The target is a carrier domain-containing protein from Actinomycetes, possibly just one domain of it, and the binder is a nanobody. Every structure and binding effect described here comes from computation, not from laboratory measurement.

Target sequence: MSDTADRIVASWQKVLDAPEVTDDDDFFELGGNSIMVTRIVSYLRRELGVEVDMLQVWDTPTFGEFRAAVEKLVEGNR

Starting nanobody: QVQLVESGGGLVQPGGSLRLSCAASGSGFRLLDSGWYRQAPGKQRELVAHIYLLGRINYADSVKGRFTISRDNAKNTVYLQMNSLKPEDTAVYYCNEIRLRDDATEYLEEYMTLSWGQGTQVTVSS

Computed backbone of the complex, before any changes:
Amino acid sequence: MSDTADRIVASWQKVLDAPEVTDDDDFFELGGNSIMVTRIVSYLRRELGVEVDMLQVWDTPTFGEFRAAVEKLVEGNR
Amino acid sequence: QVQLVESGGGLVQPGGSLRLSCAASGSGFRLLDSGWYRQAPGKQRELVAHIYLLGRINYADSVKGRFTISRDNAKNTVYLQMNSLKPEDTAVYYCNEIRLRDDATEYLEEYMTLSWGQGTQVTVSS
Repeated sequence: MSDTADRIVASWQKVLDAPEVTDDDDFFELGGNSIMVTRIVSYLRRELGVEVDMLQVWDTPTFGEFRAAVEKLVEGNR
Repeated sequence: QVQLVESGGGLVQPGGSLRLSCAASGSGFRLLDSGWYRQAPGKQRELVAHIYLLGRINYADSVKGRFTISRDNAKNTVYLQMNSLKPEDTAVYYCNEIRLRDDATEYLEEYMTLSWGQGTQVTVSS
């Protein structure tokens, strides 16, 4: 898993207090809420320099989908 | 400060129905998330139903097909319709809400508030 992917999984692990996050885990089934979304967005801005849309997780509710979307943003930022 | 008041609990026989209400007092906010949770004696509080920003809804597996969450934004009230009640549904039911200040221009945590109600008892027994 790349350093970028490690930071993305850490954003869910830390904010959701979930030590194990797999690609099939659903943000909302893990107990995510709108405050936690803001925390994830802030973490990723700080750690990766990307601006993730507040509503991104609604489009990509599983971790695998979310990670792929964020990785695309990181790649686009160079 | 906004307060949440649950109502509609009570004693009902198995197979019966109840409708819980969660009313929010106050103004100056937009509602983002609303949820119903329950806690039976000696157990941890668990999610029952949650309605999120943009209307996404999630139910616990144990209540799917029997419970329905809905929201009336004009009345600032969230409902939980509980049908086909079982003894294992006996618990104190709590609502919670995440609200955003009306004047907020961004979705930032400092403009958001999480509030819990005080609970309403539901007892299902013959």

Residues are numbered sequentially along each chain, not by an antibody scheme. The target's site includes Phe28, Ser34, Ile35, Thr38, Arg39 and Trp58 in helices, and Asp26, Gly32, Asn33, Met54 and Leu55 in loops. The nanobody's CDR1 meets target Ser34, its CDR2 faces target Phe28 and Trp58, and its CDR3 lies around target Ile35. All replacements are in the nanobody.

## Design 1

Problem: Is predicted binding gained or reduced with Leu114Ser?

Solution: Gained, and this becomes the running best. In CDR3, leucine and serine alike only graze target Ile35, while binder Tyr52 picks up contact with target Asn33. A greasy side chain seems unnecessary here, though the contacts do not clearly explain the gain.

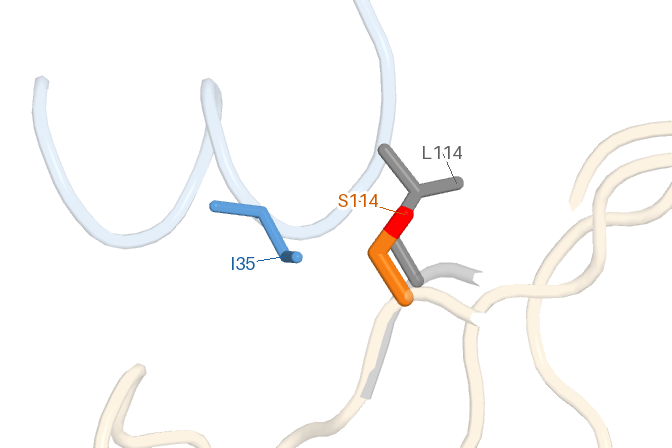
Leu114Ser beside target Ile35, with the old side chain gray, the new one orange and target residues blue. Dashes in these pictures mark polar contacts in a single prediction; the text goes by what most predictions agree on, which may be fewer bonds.

## Design 2

Problem: Is Asp33Glu/Tyr52Ile/Leu53Val/Met112Ile predicted to be affinity-enhancing, affinity-reducing or affinity-neutral?

Solution: Strongly affinity-reducing, with no reliable bound arrangement. In the running best, Asp33 hydrogen-bonds to target Ser34, Tyr52 rests on target Phe28, Leu53 on target Trp58, and Met112 on target Ile35 and Thr38. All three CDRs change at once, so no single replacement can be blamed.

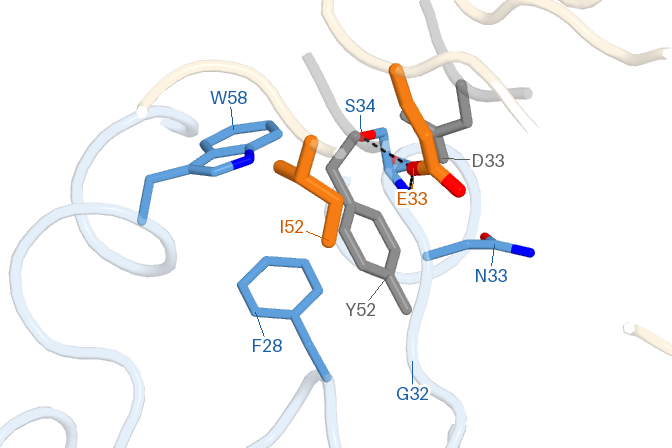
Tyr52Ile and Asp33Glu with target Phe28, Gly32, Asn33, Ser34 and Trp58.

## Design 3

Problem: Does Leu53Phe/Leu54Thr damage predicted binding to the target?

Solution: It doesn't; binding improves, and both replacements are carried forward. Both CDR2 leucines lay against target Trp58. Phe53 gives up a backbone hydrogen bond to it but covers target Leu55 as well, while Thr54 keeps its packing and adds a hydrogen bond. Nearby, binder His50, Tyr52 and Asn58 gain contacts, though CDR1 packs less against target Ser34. A broad ring and a small hydroxyl-bearing residue plausibly suit the tryptophan, but they share the credit.

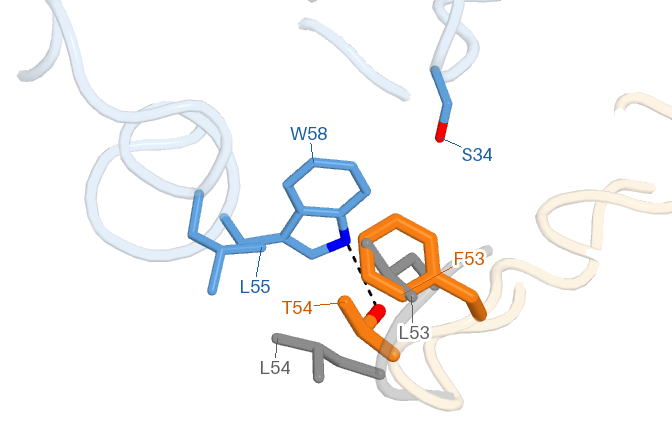
Leu53Phe and Leu54Thr with target Ser34, Leu55 and Trp58.

## Design 4

Problem: Would the Thr54Val/Asn58His/Glu109Tyr/Met112Leu variant be expected to bind less well than the running best?

Solution: Yes, far less well. Valine, threonine's shape without the hydroxyl, loses the hydrogen bond to target Trp58. His58 leaves target Phe28 for Glu29. In CDR3, Tyr109 still touches target Ile35 but forfeits the salt bridge to target Arg39, while Leu112 keeps methionine's contacts. The lost polar links are the likely cause, in unknown proportions.

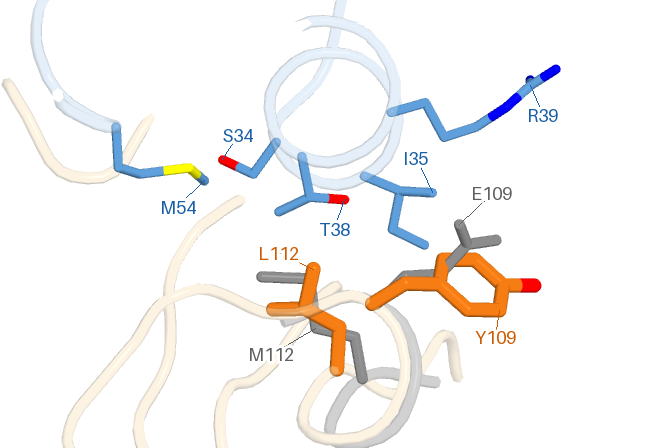
Glu109Tyr and Met112Leu with target Ile35, Thr38 and Arg39.

## Design 5

Problem: Would Leu108Glu/Ser114Gln be a step backward in predicted binding?

Solution: No, more like standing still, so the running best stays. Leu108 only brushed target Thr38, whereas Glu108 forms a salt bridge with target Arg45. Gln114 remains at the fringe, near target Asn33 and Ile35. A salt bridge at the rim may earn little because water competes for both charges.

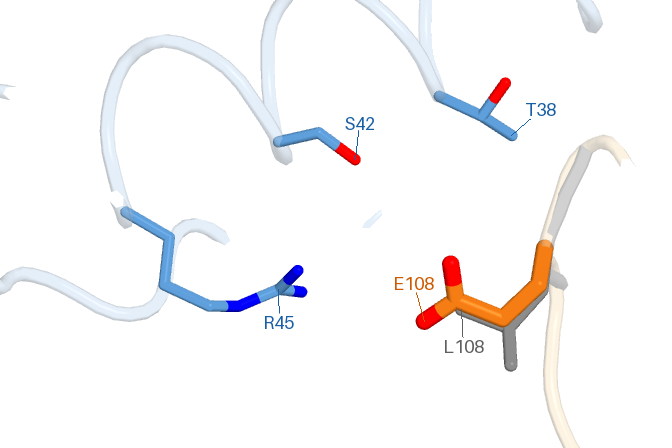
Leu108Glu with target Thr38, Ser42 and Arg45.

## Design 6

Problem: Does the modelled complex gain or lose binding strength with Thr54Met?

Solution: It loses a great deal. Methionine still lies against target Trp58 but no longer hydrogen-bonds to it, and binder His50 slips off target Gly31. Leucine and valine also lacked that bond at position 54, so this lone replacement suggests that threonine's hydroxyl matters, perhaps along with its small size.

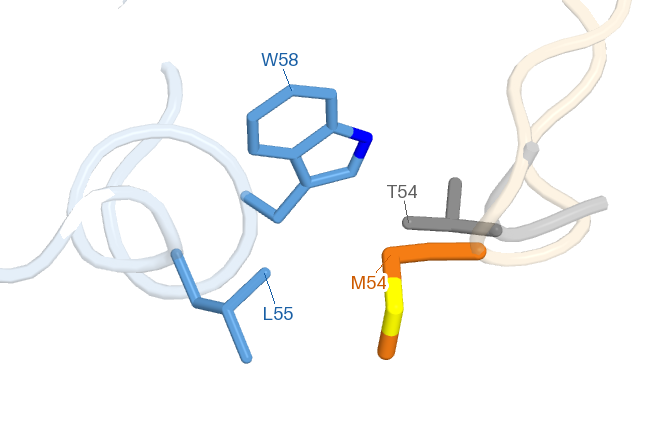
Thr54Met beside target Leu55 and Trp58.

## Design 7

Problem: Where does the prediction place Leu32Met/Asp33Asn: affinity-enhancing, affinity-reducing or affinity-neutral?

Solution: Affinity-reducing by a wide margin, with no dependable pose. Leu32 scarcely reached target Ser34, but Asp33 hydrogen-bonded to that serine, including its backbone. Asparagine keeps aspartate's size without its charge, which may weaken this grip, although a role for methionine cannot be excluded.

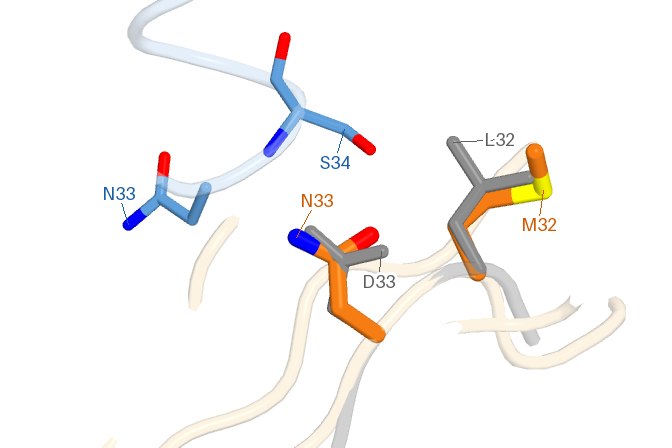
Asp33Asn and Leu32Met, laid onto the earlier design's pose, with target Asn33 and Ser34.

## Design 8

Problem: Is Asp33Tyr/Glu109Gln expected to harm binding?

Solution: It is; binding suffers badly, and the nanobody finds no convincing placement. A bulky ring replaces the carboxylate that held target Ser34, and neutral glutamine cannot keep Glu109's salt bridge to target Arg39. Either change could be responsible.

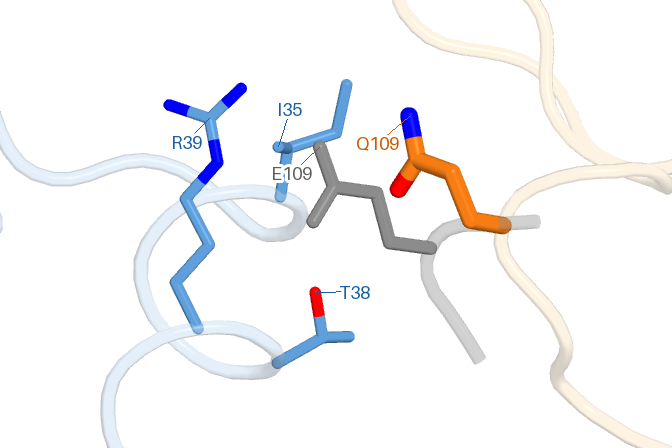
Glu109Gln, laid onto the earlier design's pose, with target Ile35, Thr38 and Arg39.

## Design 9

Problem: In the prediction, would Arg56Thr/Tyr107Gln bind less well than the running best?

Solution: Yes, much less well, and its position on the target is uncertain. Arg56 formed a salt bridge with target Asp26 and lay across target Phe28 and Trp58, a span threonine is probably too short for. Tyr107 offered target Met54 a ring, which polar glutamine lacks. The two effects cannot be separated.

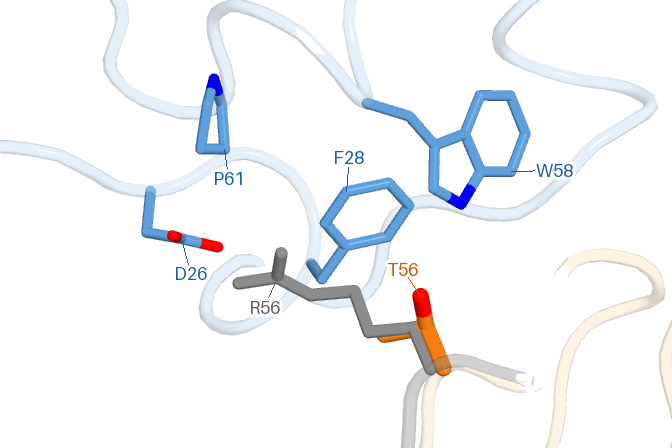
Arg56Thr with target Asp26, Phe28, Trp58 and Pro61.

## Design 10

Problem: Would Leu108Arg set this binder's predicted affinity back?

Solution: No, it stays about level, and the replacement is not kept. Arginine, like leucine, merely skims target Thr38. Hydrophobic, acidic and basic side chains have now fared alike here, suggesting that this position mostly faces solvent.

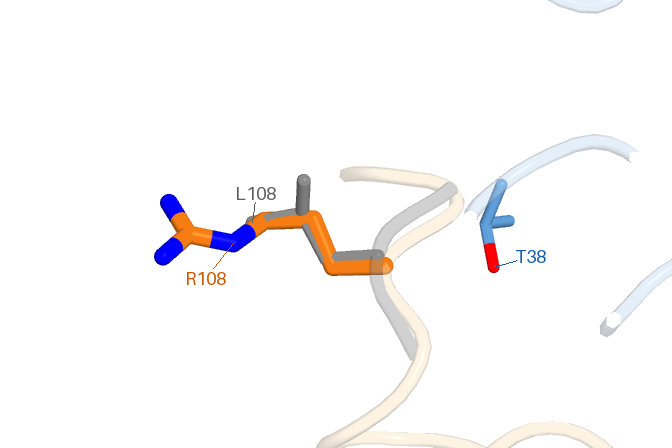
Leu108Arg beside target Thr38.

## Design 11

Problem: Is computed binding gained or reduced with Tyr52Phe/Arg56Tyr/Tyr111Asp/Ser114Glu?

Solution: Gained, and all four replacements enter the running best. Phe52 and Tyr56 keep their predecessors' packing on target Phe28 and Trp58, while shedding, respectively, the hydrogen bond to target Gly32's backbone and the salt bridge to target Asp26. Position 111 makes no lasting contact before or after, Glu114 stays peripheral, and binder Leu32 and Asp33 settle back against target Ser34. Rings meeting rings may explain the gain, though no replacement is isolated. The lost polar links are evidently dispensable in this combination.

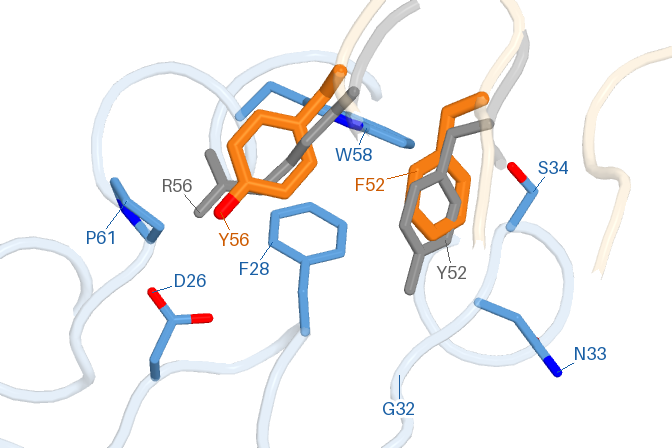
Tyr52Phe and Arg56Tyr with target Asp26, Phe28, Gly32 and Trp58.

## Design 12

Problem: Does Asp33Ser/Phe52Ile count as affinity-enhancing, affinity-reducing or affinity-neutral in the prediction?

Solution: Heavily affinity-reducing. Ser33 hardly reaches target Ser34, and aspartate's hydrogen bonds are gone. Ile52 retains phenylalanine's partners, target Phe28 and Trp58, yet binder Thr54 and Tyr56 both come away from that tryptophan. The shorter side chains seem to let the nanobody shift, and new contacts from its His50 and Ile98 do not compensate.

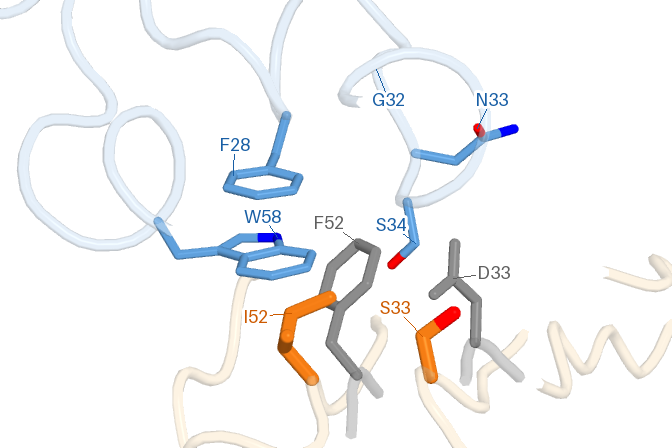
Phe52Ile and Asp33Ser with target Phe28, Ser34 and Trp58.

## Design 13

Problem: Does Asn58His damage modelled binding?

Solution: It doesn't; binding is stable, and the running best keeps asparagine. Histidine drops the hydrogen bond to target Phe28's backbone but packs against both that residue and target Glu29, apparently an even trade. This hints that the other replacements caused the loss in design 4, though the surrounding sequence differed.

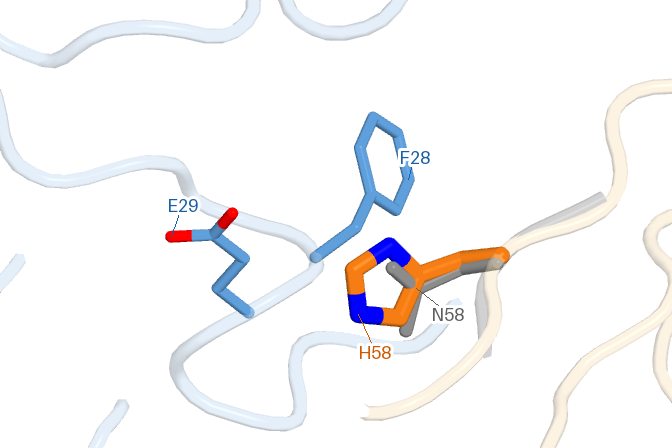
Asn58His with target Phe28 and Glu29.

## Design 14

Problem: Is the Glu114Gln variant predicted to bind less well than the running best?

Solution: No, about as well, so glutamate stays. Both side chains just brush target Asn33 and Ile35. The charge at 114 therefore seems an unlikely source of the gain in design 11.

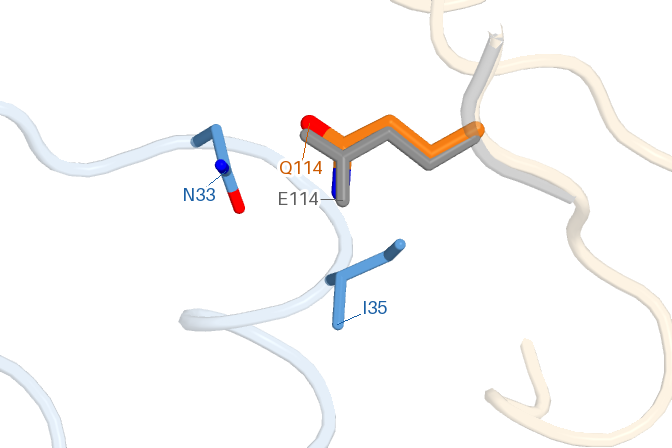
Glu114Gln with target Asn33 and Ile35.

## Design 15

Problem: Would Phe52Leu/Asn58His/Ile98Glu/Leu108Pro be a step backward for computed binding?

Solution: Yes, binding worsens sharply, and no trustworthy pose emerges. His58 was tolerated alone, which points to the others. Leucine removes the ring that met target Phe28 and Trp58, glutamate puts a charge where Ile98 nestled against target Asn33 and Ile35, and proline may distort CDR3 even from a peripheral position.

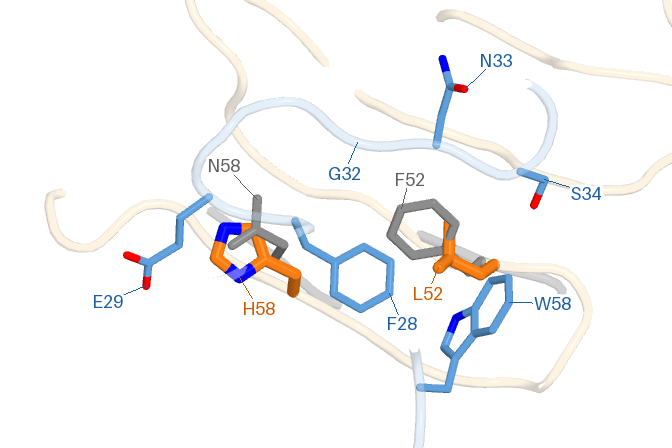
Phe52Leu and Asn58His with target Phe28, Glu29 and Trp58.

## Design 16

Problem: Is predicted binding gained or reduced with Tyr56Ile/Ile98Val?

Solution: Greatly reduced. Ile56 keeps target Trp58 but loses target Phe28, and Val98 keeps target Ile35 but loses target Asn33. Binder Phe52 and His50 make new contacts, while Leu32 leaves target Ser34. Both new side chains are smaller and probably leave gaps, though their shares of the loss are unknown.

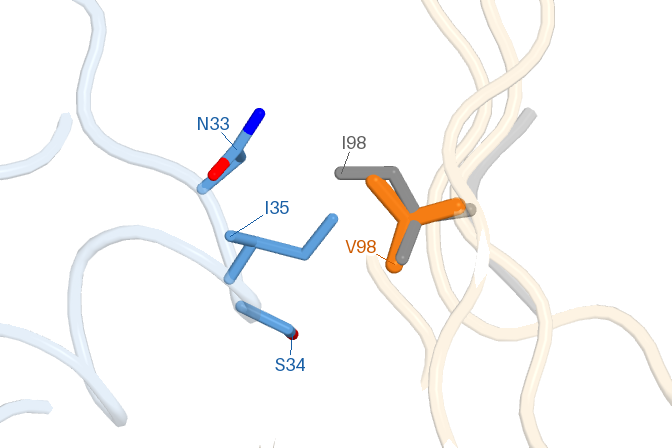
Ile98Val with target Asn33, Ser34 and Ile35.

## The overall best

Design 11 is the overall best, with a confidently modelled interface and far better predicted binding than the start. Relative to that start, it carries Tyr52Phe/Leu53Phe/Leu54Thr/Arg56Tyr/Tyr111Asp/Leu114Glu.

Final nanobody: QVQLVESGGGLVQPGGSLRLSCAASGSGFRLLDSGWYRQAPGKQRELVAHIFFTGYINYADSVKGRFTISRDNAKNTVYLQMNSLKPEDTAVYYCNEIRLRDDATEYLEEDMTESWGQGTQVTVSS

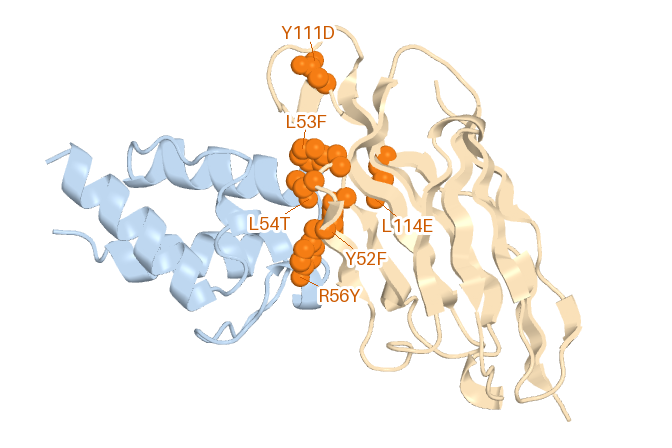
The whole final complex, with the target pale blue, the binder pale orange and side chains that differ from the start as orange spheres.

## What this target wants

The predictions favor an aromatic CDR2, with Phe52 and Tyr56 spanning target Phe28 and Trp58, and Phe53 covering target Leu55 and Trp58. Beside them, Thr54 supplies a hydrogen bond to that tryptophan and has the clearest individual support.

They also favor keeping Asp33 on target Ser34 and Glu109 against target Arg39. Every design that changes either fares far worse, though always with other replacements present. The rest of the CDR3 interface is packing, with Ile98 and Met112 around target Ile35 and Tyr107 on target Met54.

Position 58 accepts asparagine or histidine, and the peripheral positions 108 and 114 tolerate charged side chains. The predictions argue against smaller, non-aromatic residues at 52 and 56, a shorter or charged residue at 98, and the loss of the hydroxyl at 54 or the carboxylates at 33 and 109.